# Tuning an antibody Fv against a cupin barrel protein

The target is a bacterial Cupin 2 conserved barrel domain-containing protein: MNISEDIGTKLLFENDRVRVWDLALAPGESTGMHRHENDYLYVVIGGGTLRGVSSDGTKREARDMVDGHVQWRDVDGEDVHEAINVGDESWRNIIVELKG

The starting Fv is: VH: QVQLQQSDAELVKPGASVKISCKASGYTSTVLLMHWVKQKPEQGLEWIGYIRAYFDLIKYNEKFKGKATLTADKSSSTAYMQLNSLTSEDSAVYFCKMLPLQYWGQGTTLTVSS VL: DIVMTQSQKFMSTSLGNRVSVTCKASQNVFIFVAWFQQKPGQSPKTLIYSADDRQSGVPDRFTGSGSGTDFTLTINNVQSEDLAEYFCQQLYSIPLTFGGGTKLEIK

Predicted complex (target, then binder):
């Protein structure tokens, strides 16, 4: 299993405290399996529907999210998963990863 | 290296069905996202749909619902497209295209001739 | 459905010149546009994805630009092997529609 440390598609900004990522997924695309080791939040742009898959293959329920939705995620140790755009339109969000 | 190998050209009569295959070498089903594209001379390219084999997630261009059925065999990394109730309008070259690696199959020519 | 328009069906140029192939979307598709090259009897080949990201193995004389509704594929220093048909495709919303194509030839 090839597990990425990149949690978005493009790194936008980084300093000692944060990394900011752009995540863009066309219909049917996914992040691939990736690892989160830091707490993060994301801000949804335009809305859409994602479905997560855990590292053990468990499929999560699809989540419909609206434009401007902010989602916080606590990471205890690590979280390894894949997110798939199951909607009819491209998915976009901004991810703020908190270092340290 | 990843390669997409499509099944051979088909010559069929109107009203028949065909099933075109597209095999991806060296790929696991968890990342296989296969698109299908129709190309007729002078009419350009048309997107038919995609299948994501691991999830059995399938989306169609509404124009092709009922005409095309997309399936996949996850164990062999092979995607299939069945075309039903063939008419001369279905004569075309059909391509599979795999994401994320942006590879195209070699194309399968379908000729529907009375 | 989003209509992708390539207003020039044919373009002529000379070796070494710069040419620009344009593609206009009927609505905002953000950066979700890809460009393909197709030679007669061959499969399409991906040149550009996400508006300006060059596919691995594609010469750097091919560049993509644009966002929103207006997109351009620019070919610098045109070579004889660049004689082909070029298509754009929007990947923003299903159905994932293609432009009508632009055939490039050398005078």
């Amino acid at each position: 299993m090839n597990i990425s440390e990149d949690i978005g598609t493009k790194l936008l900004f980084e300093n000692d405290r944060v990394r900011v990522w752009d995540l863009a997924l066309a219909p049917g695309e996914s992040t691939g399996m990736h690892r989160h080791e830091n707490d993060y939040l994301y801000v949804v742009i335009g809305g859409g529907t994602l479905r997560g898959v855990s590292s053990d293959g468990t499929k999560r329920e699809a989540r419909d999210m609206v434009d401007g939705h902010v989602q916080w995620r606590d990471v205890d140790g690590e979280d390894v998963h894949e997110a798939i755009n199951v909607g009819d339109e491209s998915w976009r969000n901004i991810i703020v990863e908190l270092k340290g | 290296q990843v390669q997409l190998q499509q099944s051979d050209a088909e010559l069929v009569k109107p009203g028949a069905s065909v099933k075109i295959s597209c095999k991806a070498s060296g790929y696991t089903s968890t990342v296989l996202l296969m698109h299908w594209v129709k190309q007729k001379p002078e009419q350009g390219l048309e997107w038919i749909g995609y299948i994501r084999a691991y999830f059995d997630l399938i989306k169609y261009n509404e124009k092709f619902k009922g005409k095309a059925t997309l399936t996949a065999d996850k164990s062999s990394s092979t995607a299939y497209m069945q075309l039903n109730s063939l008419t001369s309008e279905d004569s075309a070259v059909y391509f599979c295209k795999m994401l994320p690696l942006q590879y195209w199959g070699q194309g399968t020519t379908l000729t529907v001739s009375s | 459905d989003i209509v992708m328009t390539q207003s020039q069906k044919f373009m002529s140029t000379s070796l070494g010149n710069r040419v620009s192939v344009t593609c206009k979307a009927s609505q905002n598709v953000f950066i979700f546009v890809a460009w393909f090259q197709q030679k007669p009897g061959q499969s399409p080949k991906t040149l550009i994805y996400s508006a300006d990201d060059r596919q691995s193995g594609v010469p750097d004389r091919f560049t993509g630009s644009g966002s929103g509704t207006d997109f351009t594929l620019t070919i610098n220093n045109v070579q004889s092997e660049d004689l082909a048909e070029y298509f754009c495709q929007q990947l923003y919303s299903i159905p994932l529609t293609f432009g009508g194509g632009t055939k490039l030839e050398i005078k």

The site centres on two target stretches, Ala24 to Ser30 and Glu82 to Ser90, which mix small and hydrophobic residues with carboxylates. CDR-H2 of VH reaches from Pro27 and Gly28 to Val53, Ile84 and Val86, while CDR-L3 of VL hydrogen-bonds to the backbone of Asp88 and Ser90.

Binder residues are marked VH or VL, all others belong to the target, and numbering is sequential along each chain. Every structure and binding outcome here is computed rather than measured. Each variant is built on the template, the best design so far.

## 1. VH Tyr54→Ile and VL Leu96→Pro

Taken together, VH Tyr54→Ile and VL Leu96→Pro are predicted to disfavor binding. In the template, the tyrosine grazes target Lys59 and the leucine rests on Pro27. The variant cannot be placed reliably. Proline may distort CDR-L3, but the two effects cannot be separated.

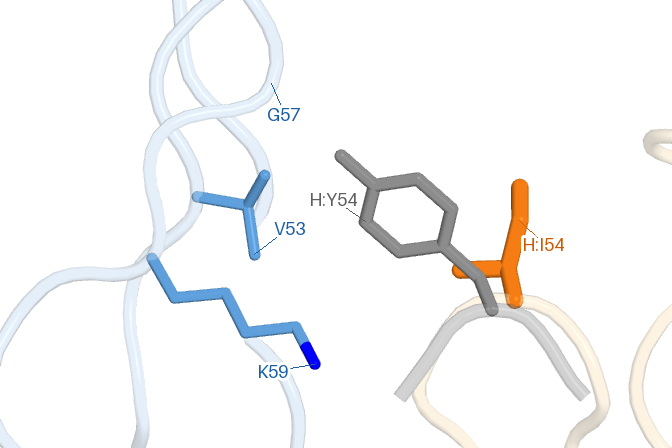
VH Tyr54→Ile near Val53 and Lys59, with the old side chain gray, the new one orange and target residues blue. Each close-up shows one of several predicted models, with close polar atoms joined by dashes; the description keeps to bonds found in a majority of the models.

## 2. VH Leu33→Glu, VL Leu91→Ile and VL Leu96→Ile

The binder is modified through VH Leu33→Glu, VL Leu91→Ile and VL Leu96→Ile, and its predicted affinity falls. These leucines respectively lie against Gly28 and Glu29, make a backbone hydrogen bond to Ser90, and touch Pro27. No dependable pose emerges, so repulsion between the new glutamate and Glu29 is only a possibility.

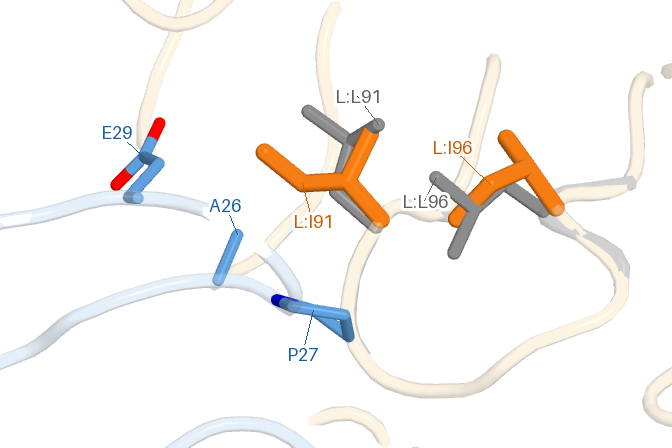
VL Leu91→Ile and VL Leu96→Ile, laid onto the template pose near target Ala26, Pro27 and Glu29.

## 3. VH Tyr54→Leu, VL Tyr92→Arg and VL Ser93→Tyr

The bottom line on VH Tyr54→Leu, VL Tyr92→Arg and VL Ser93→Tyr is poorer predicted binding. Of the original residues, only VL Tyr92 is substantially engaged, lying against Glu89 and Ser90 and pairing backbones with the latter. The new geometry is uncertain, and no single substitution can be blamed.

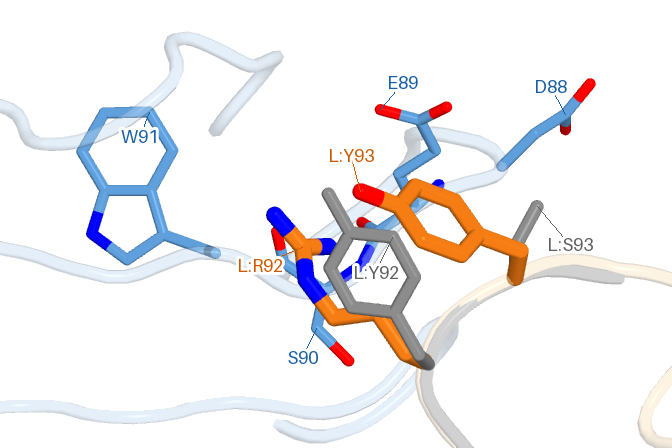
VL Tyr92→Arg and VL Ser93→Tyr, laid onto the template pose beside target Asp88 to Trp91.

## 4. VH Tyr54→Phe

The modelled interaction of the VH Tyr54→Phe variant keeps roughly the template's strength. Where tyrosine only brushes target Lys59, phenylalanine packs against it and adds a hydrogen bond from its backbone. The hydroxyl seems dispensable, but the closer contact brings no clear gain, and the template stays.

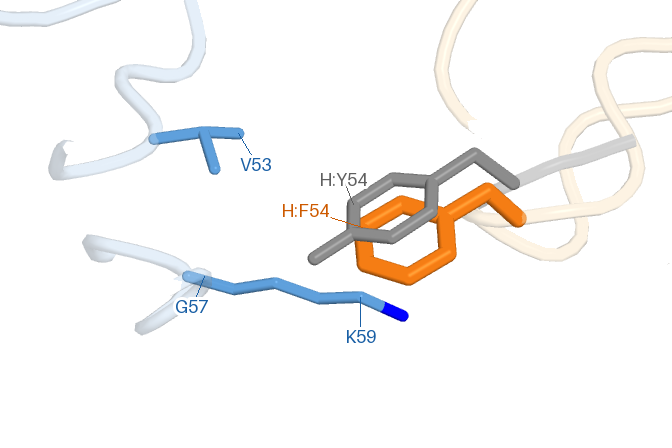
VH Tyr54→Phe beside target Val53, Gly57 and Lys59.

## 5. VH Leu57→Val

Variant VH Leu57→Val is predicted to lower affinity. Leucine makes hydrophobic contact with Val86. The shorter valine may fail to reach it, though the model is too uncertain to show this.

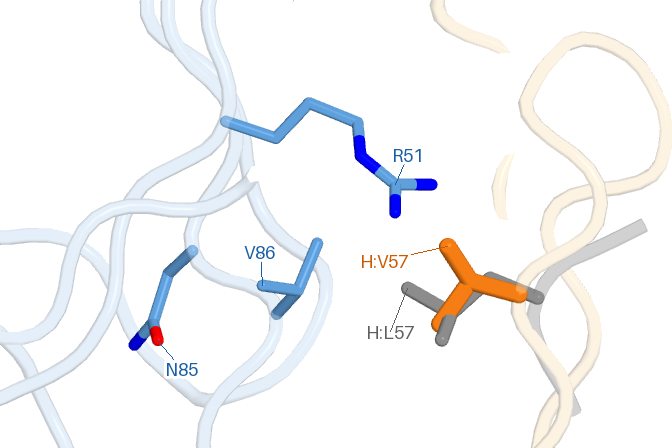
VH Leu57→Val near target Arg51, Asn85 and Val86.

## 6. VH Lys59→Glu

On its own, VH Lys59→Glu is predicted to disfavor binding strongly. The lysine forms a salt bridge with Asp88. The variant has no trustworthy placement, but reversing the charge probably turns that attraction into repulsion.

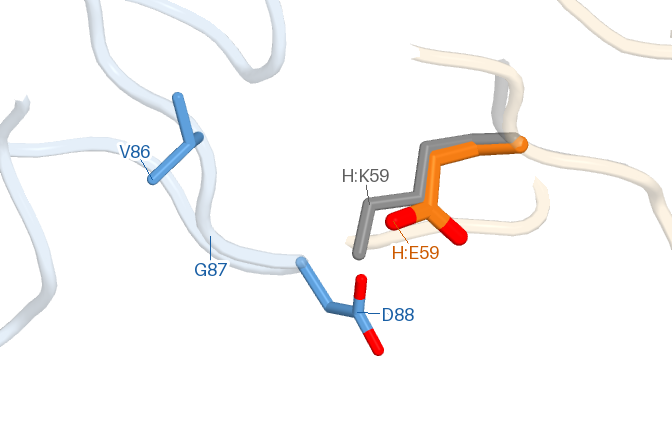
VH Lys59→Glu, laid onto the template pose near target Val86, Gly87 and Asp88.

## 7. VH Tyr50→Arg

With VH Tyr50→Arg, computed affinity falls sharply. The tyrosine covers Pro27 and Gly28 and hydrogen-bonds to the Gly28 backbone. Glycine leaves the main chain accessible to a flat ring, a fit that flexible arginine presumably cannot reproduce; its own contacts remain unresolved.

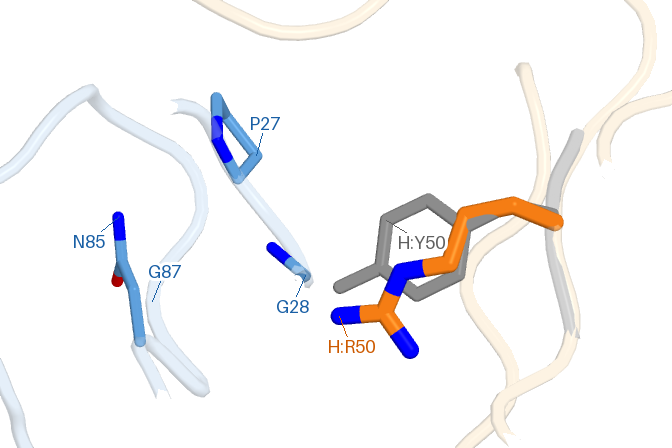
VH Tyr50→Arg, laid onto the template pose at target Pro27 and Gly28.

## 8. VL Ser93→Tyr

For VL Ser93→Tyr, the upshot is essentially unchanged predicted binding. Serine hardly reaches Asp88 and Glu89, whereas tyrosine lies against both, to no evident benefit. It is not kept, but its neutrality suggests that the loss in variant 3 involves the other substitutions.

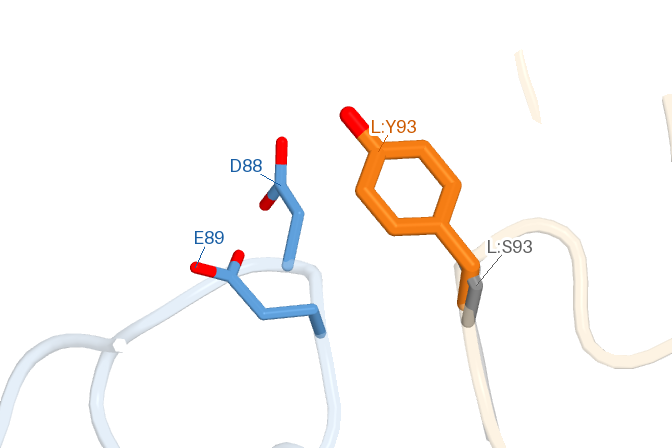
VL Ser93→Tyr beside target Asp88 and Glu89.

## 9. VH Val31→Asn, Leu33→Ser and Tyr54→Lys

With VH Val31→Asn, Leu33→Ser and Tyr54→Lys, the modelled interaction gains strength over the template. VH position 31 makes no lasting contact before or after, and VH Ser33 gives up the packing against Gly28 and Glu29. VH Lys54 forms a salt bridge with Glu82, which VH Arg52 releases while settling against Gly28. VH Phe55 trades contact with target Lys59 for Glu82, and VH Asp56 pairs with that lysine.

The rearranged charge pairs plausibly help, although no substitution is isolated. All three carry forward.

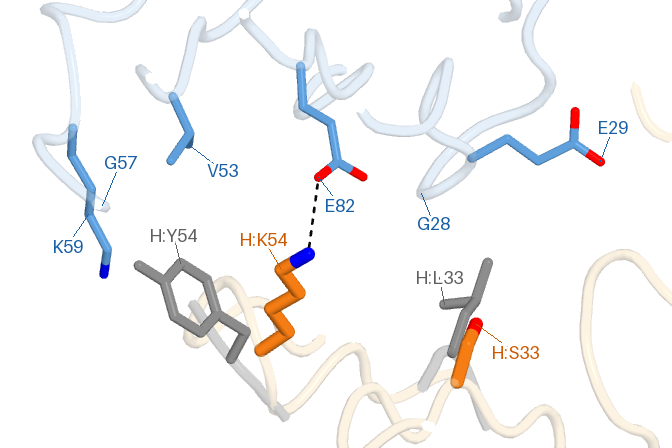
VH Tyr54→Lys and VH Leu33→Ser with target Gly28, Glu29, Lys59 and Glu82.

## 10. VH Arg52→Asn and VL Ile94→Val

The variant combining VH Arg52→Asn and VL Ile94→Val is predicted to preserve affinity. Asparagine keeps the hydrogen bond to the Gly28 backbone but loses arginine's packing against Gly28 and Ile84. Valine retains isoleucine's contacts with Pro27 and Asp88, backbone hydrogen bond included. The smaller side chains seem sufficient, but the template is unchanged.

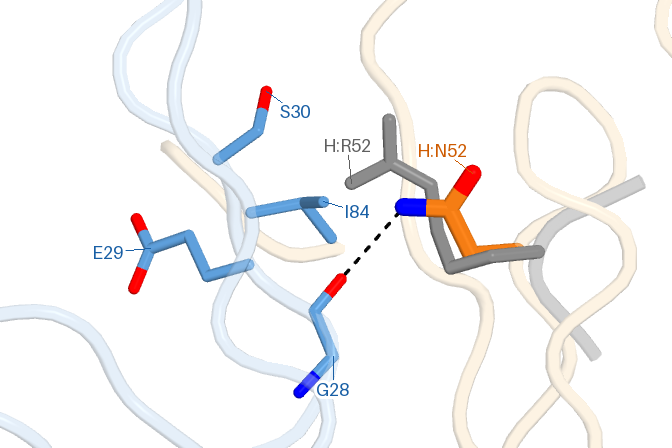
VH Arg52→Asn near target Gly28, Ser30 and Ile84.

## 11. VH Tyr50→Glu

Taken alone, VH Tyr50→Glu is expected to disfavor binding severely. The ring over Pro27 and Gly28 is again removed, and no convincing pose results. Since both charges fare badly here, losing tyrosine's packing and hydrogen bond is the likely common cause.

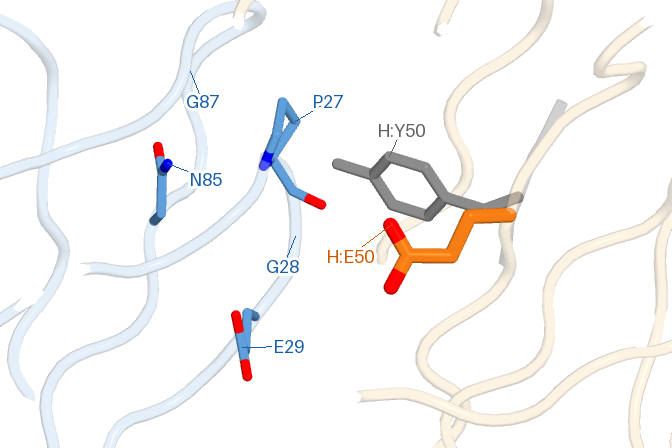
VH Tyr50→Glu near target Pro27, Gly28 and Glu29.

## 12. VH Phe55→Tyr and VL Tyr92→Glu

The binder takes on VH Phe55→Tyr and VL Tyr92→Glu, and its predicted affinity holds steady. VH Tyr55 keeps the packing against Val53, Glu82 and Ile84 and adds a hydrogen bond to Glu82. VL Glu92 keeps the backbone pairing with Ser90 and adds a hydrogen bond to it, but sacrifices ring packing and puts a like charge near Glu89. Neighbouring contacts also shift, so gains and losses may cancel. Neither substitution is kept.

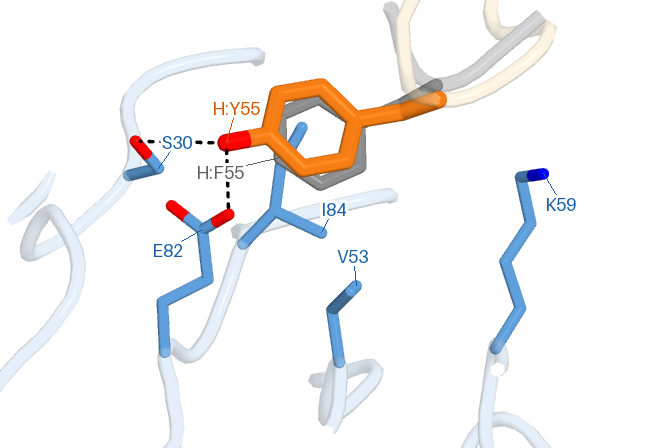
VH Phe55→Tyr against target Val53, Glu82 and Ile84.

## 13. VH Arg52→Asn and Gln102→His

The net result of VH Arg52→Asn and Gln102→His is improved predicted binding. VH Asn52 again keeps only the Gly28 hydrogen bond, and VH position 102 has no persistent target contact either way. VH Asn31 now meets Ser30 and Gly32, hydrogen-bonding to the Ser30 backbone, while VH Asp56 loses its salt bridge.

CDR-H1 may be seating better, but VH Asn52 also appears in the neutral variant 10, so the credit is unclear. Both substitutions enter the template.

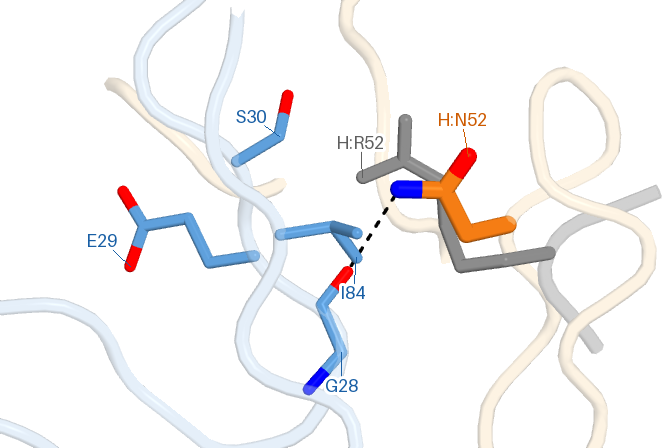
VH Arg52→Asn with target Gly28, Glu29, Ser30 and Ile84.

## 14. VL Tyr92→His

The computed interaction of the VL Tyr92→His variant is stronger than the template's. Histidine keeps the Glu89 packing and Ser90 backbone pairing, and exchanges a hydrogen bond to Glu89 for one to Ser90. VL Leu91 gains contact with Ala26, although it and VH Lys59 each lose a hydrogen bond. Histidine may offer the Ser90 bond seen with glutamate without the charge penalty. It is retained.

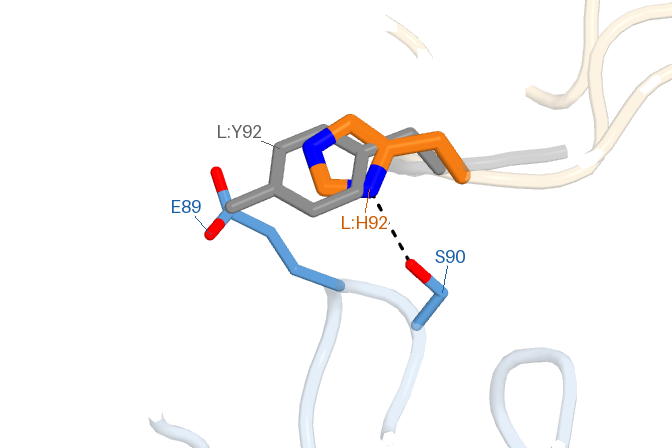
VL Tyr92→His beside target Glu89 and Ser90.

## 15. VL Asp53→Thr

Variant VL Asp53→Thr is predicted to enhance affinity, and is kept. Aspartate forms a salt bridge with Lys10, whereas threonine makes no stable contact, so these contacts do not explain the gain. In the resulting model, Lys10 pairs with the adjacent VL Asp52.

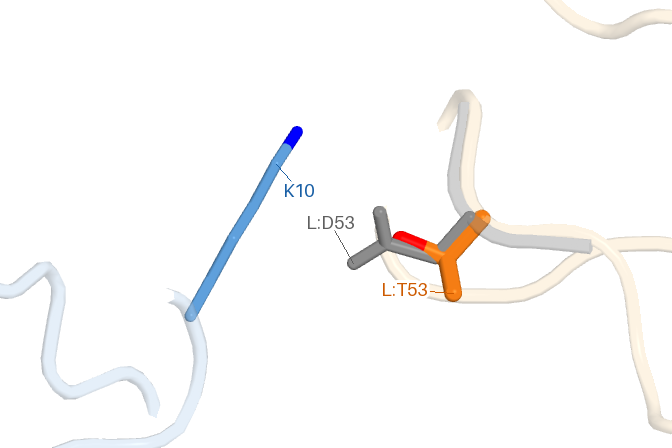
VL Asp53→Thr near target Lys10.

## The resulting design

Variant 15 is the best overall, with far better predicted binding than the start. It carries VH Val31→Asn, Leu33→Ser, Arg52→Asn, Tyr54→Lys and Gln102→His, plus VL Asp53→Thr and Tyr92→His.

Its sequence is: VH: QVQLQQSDAELVKPGASVKISCKASGYTSTNLSMHWVKQKPEQGLEWIGYINAKFDLIKYNEKFKGKATLTADKSSSTAYMQLNSLTSEDSAVYFCKMLPLHYWGQGTTLTVSS VL: DIVMTQSQKFMSTSLGNRVSVTCKASQNVFIFVAWFQQKPGQSPKTLIYSADTRQSGVPDRFTGSGSGTDFTLTINNVQSEDLAEYFCQQLHSIPLTFGGGTKLEIK

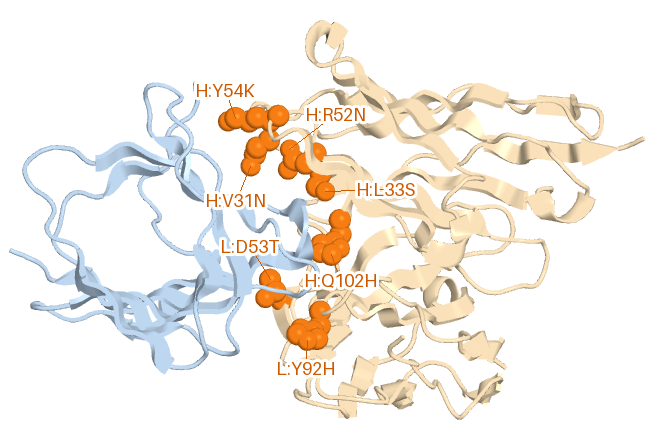
The final complex, with the target pale blue, the binder pale orange and the changed side chains as orange spheres.

## What this target wants

The predictions most clearly favor tyrosine at VH 50 over Pro27 and Gly28, a positive charge at VH 59 facing Asp88, and leucine's hydrophobic reach at VH 57 toward Val86. The favored models also have an aromatic ring at VH 55 against Val53 and Ile84, lysine at VH 54 for Glu82, and asparagines at VH 31 and 52 bonding to Ser30 and Gly28, though none of these is tested alone.

In VL, the predictions favor histidine at 92 and retain the backbone bonds from VL 92 and 94 to Ser90 and Asp88, supported by hydrophobic side chains at VL 32, 91, 94 and 96.

They argue against a charged residue at VH 50, an acid at VH 59 and shortening VH 57 to valine. Extra packing alone, as at VH 54 or VL 93, brings no clear predicted gain.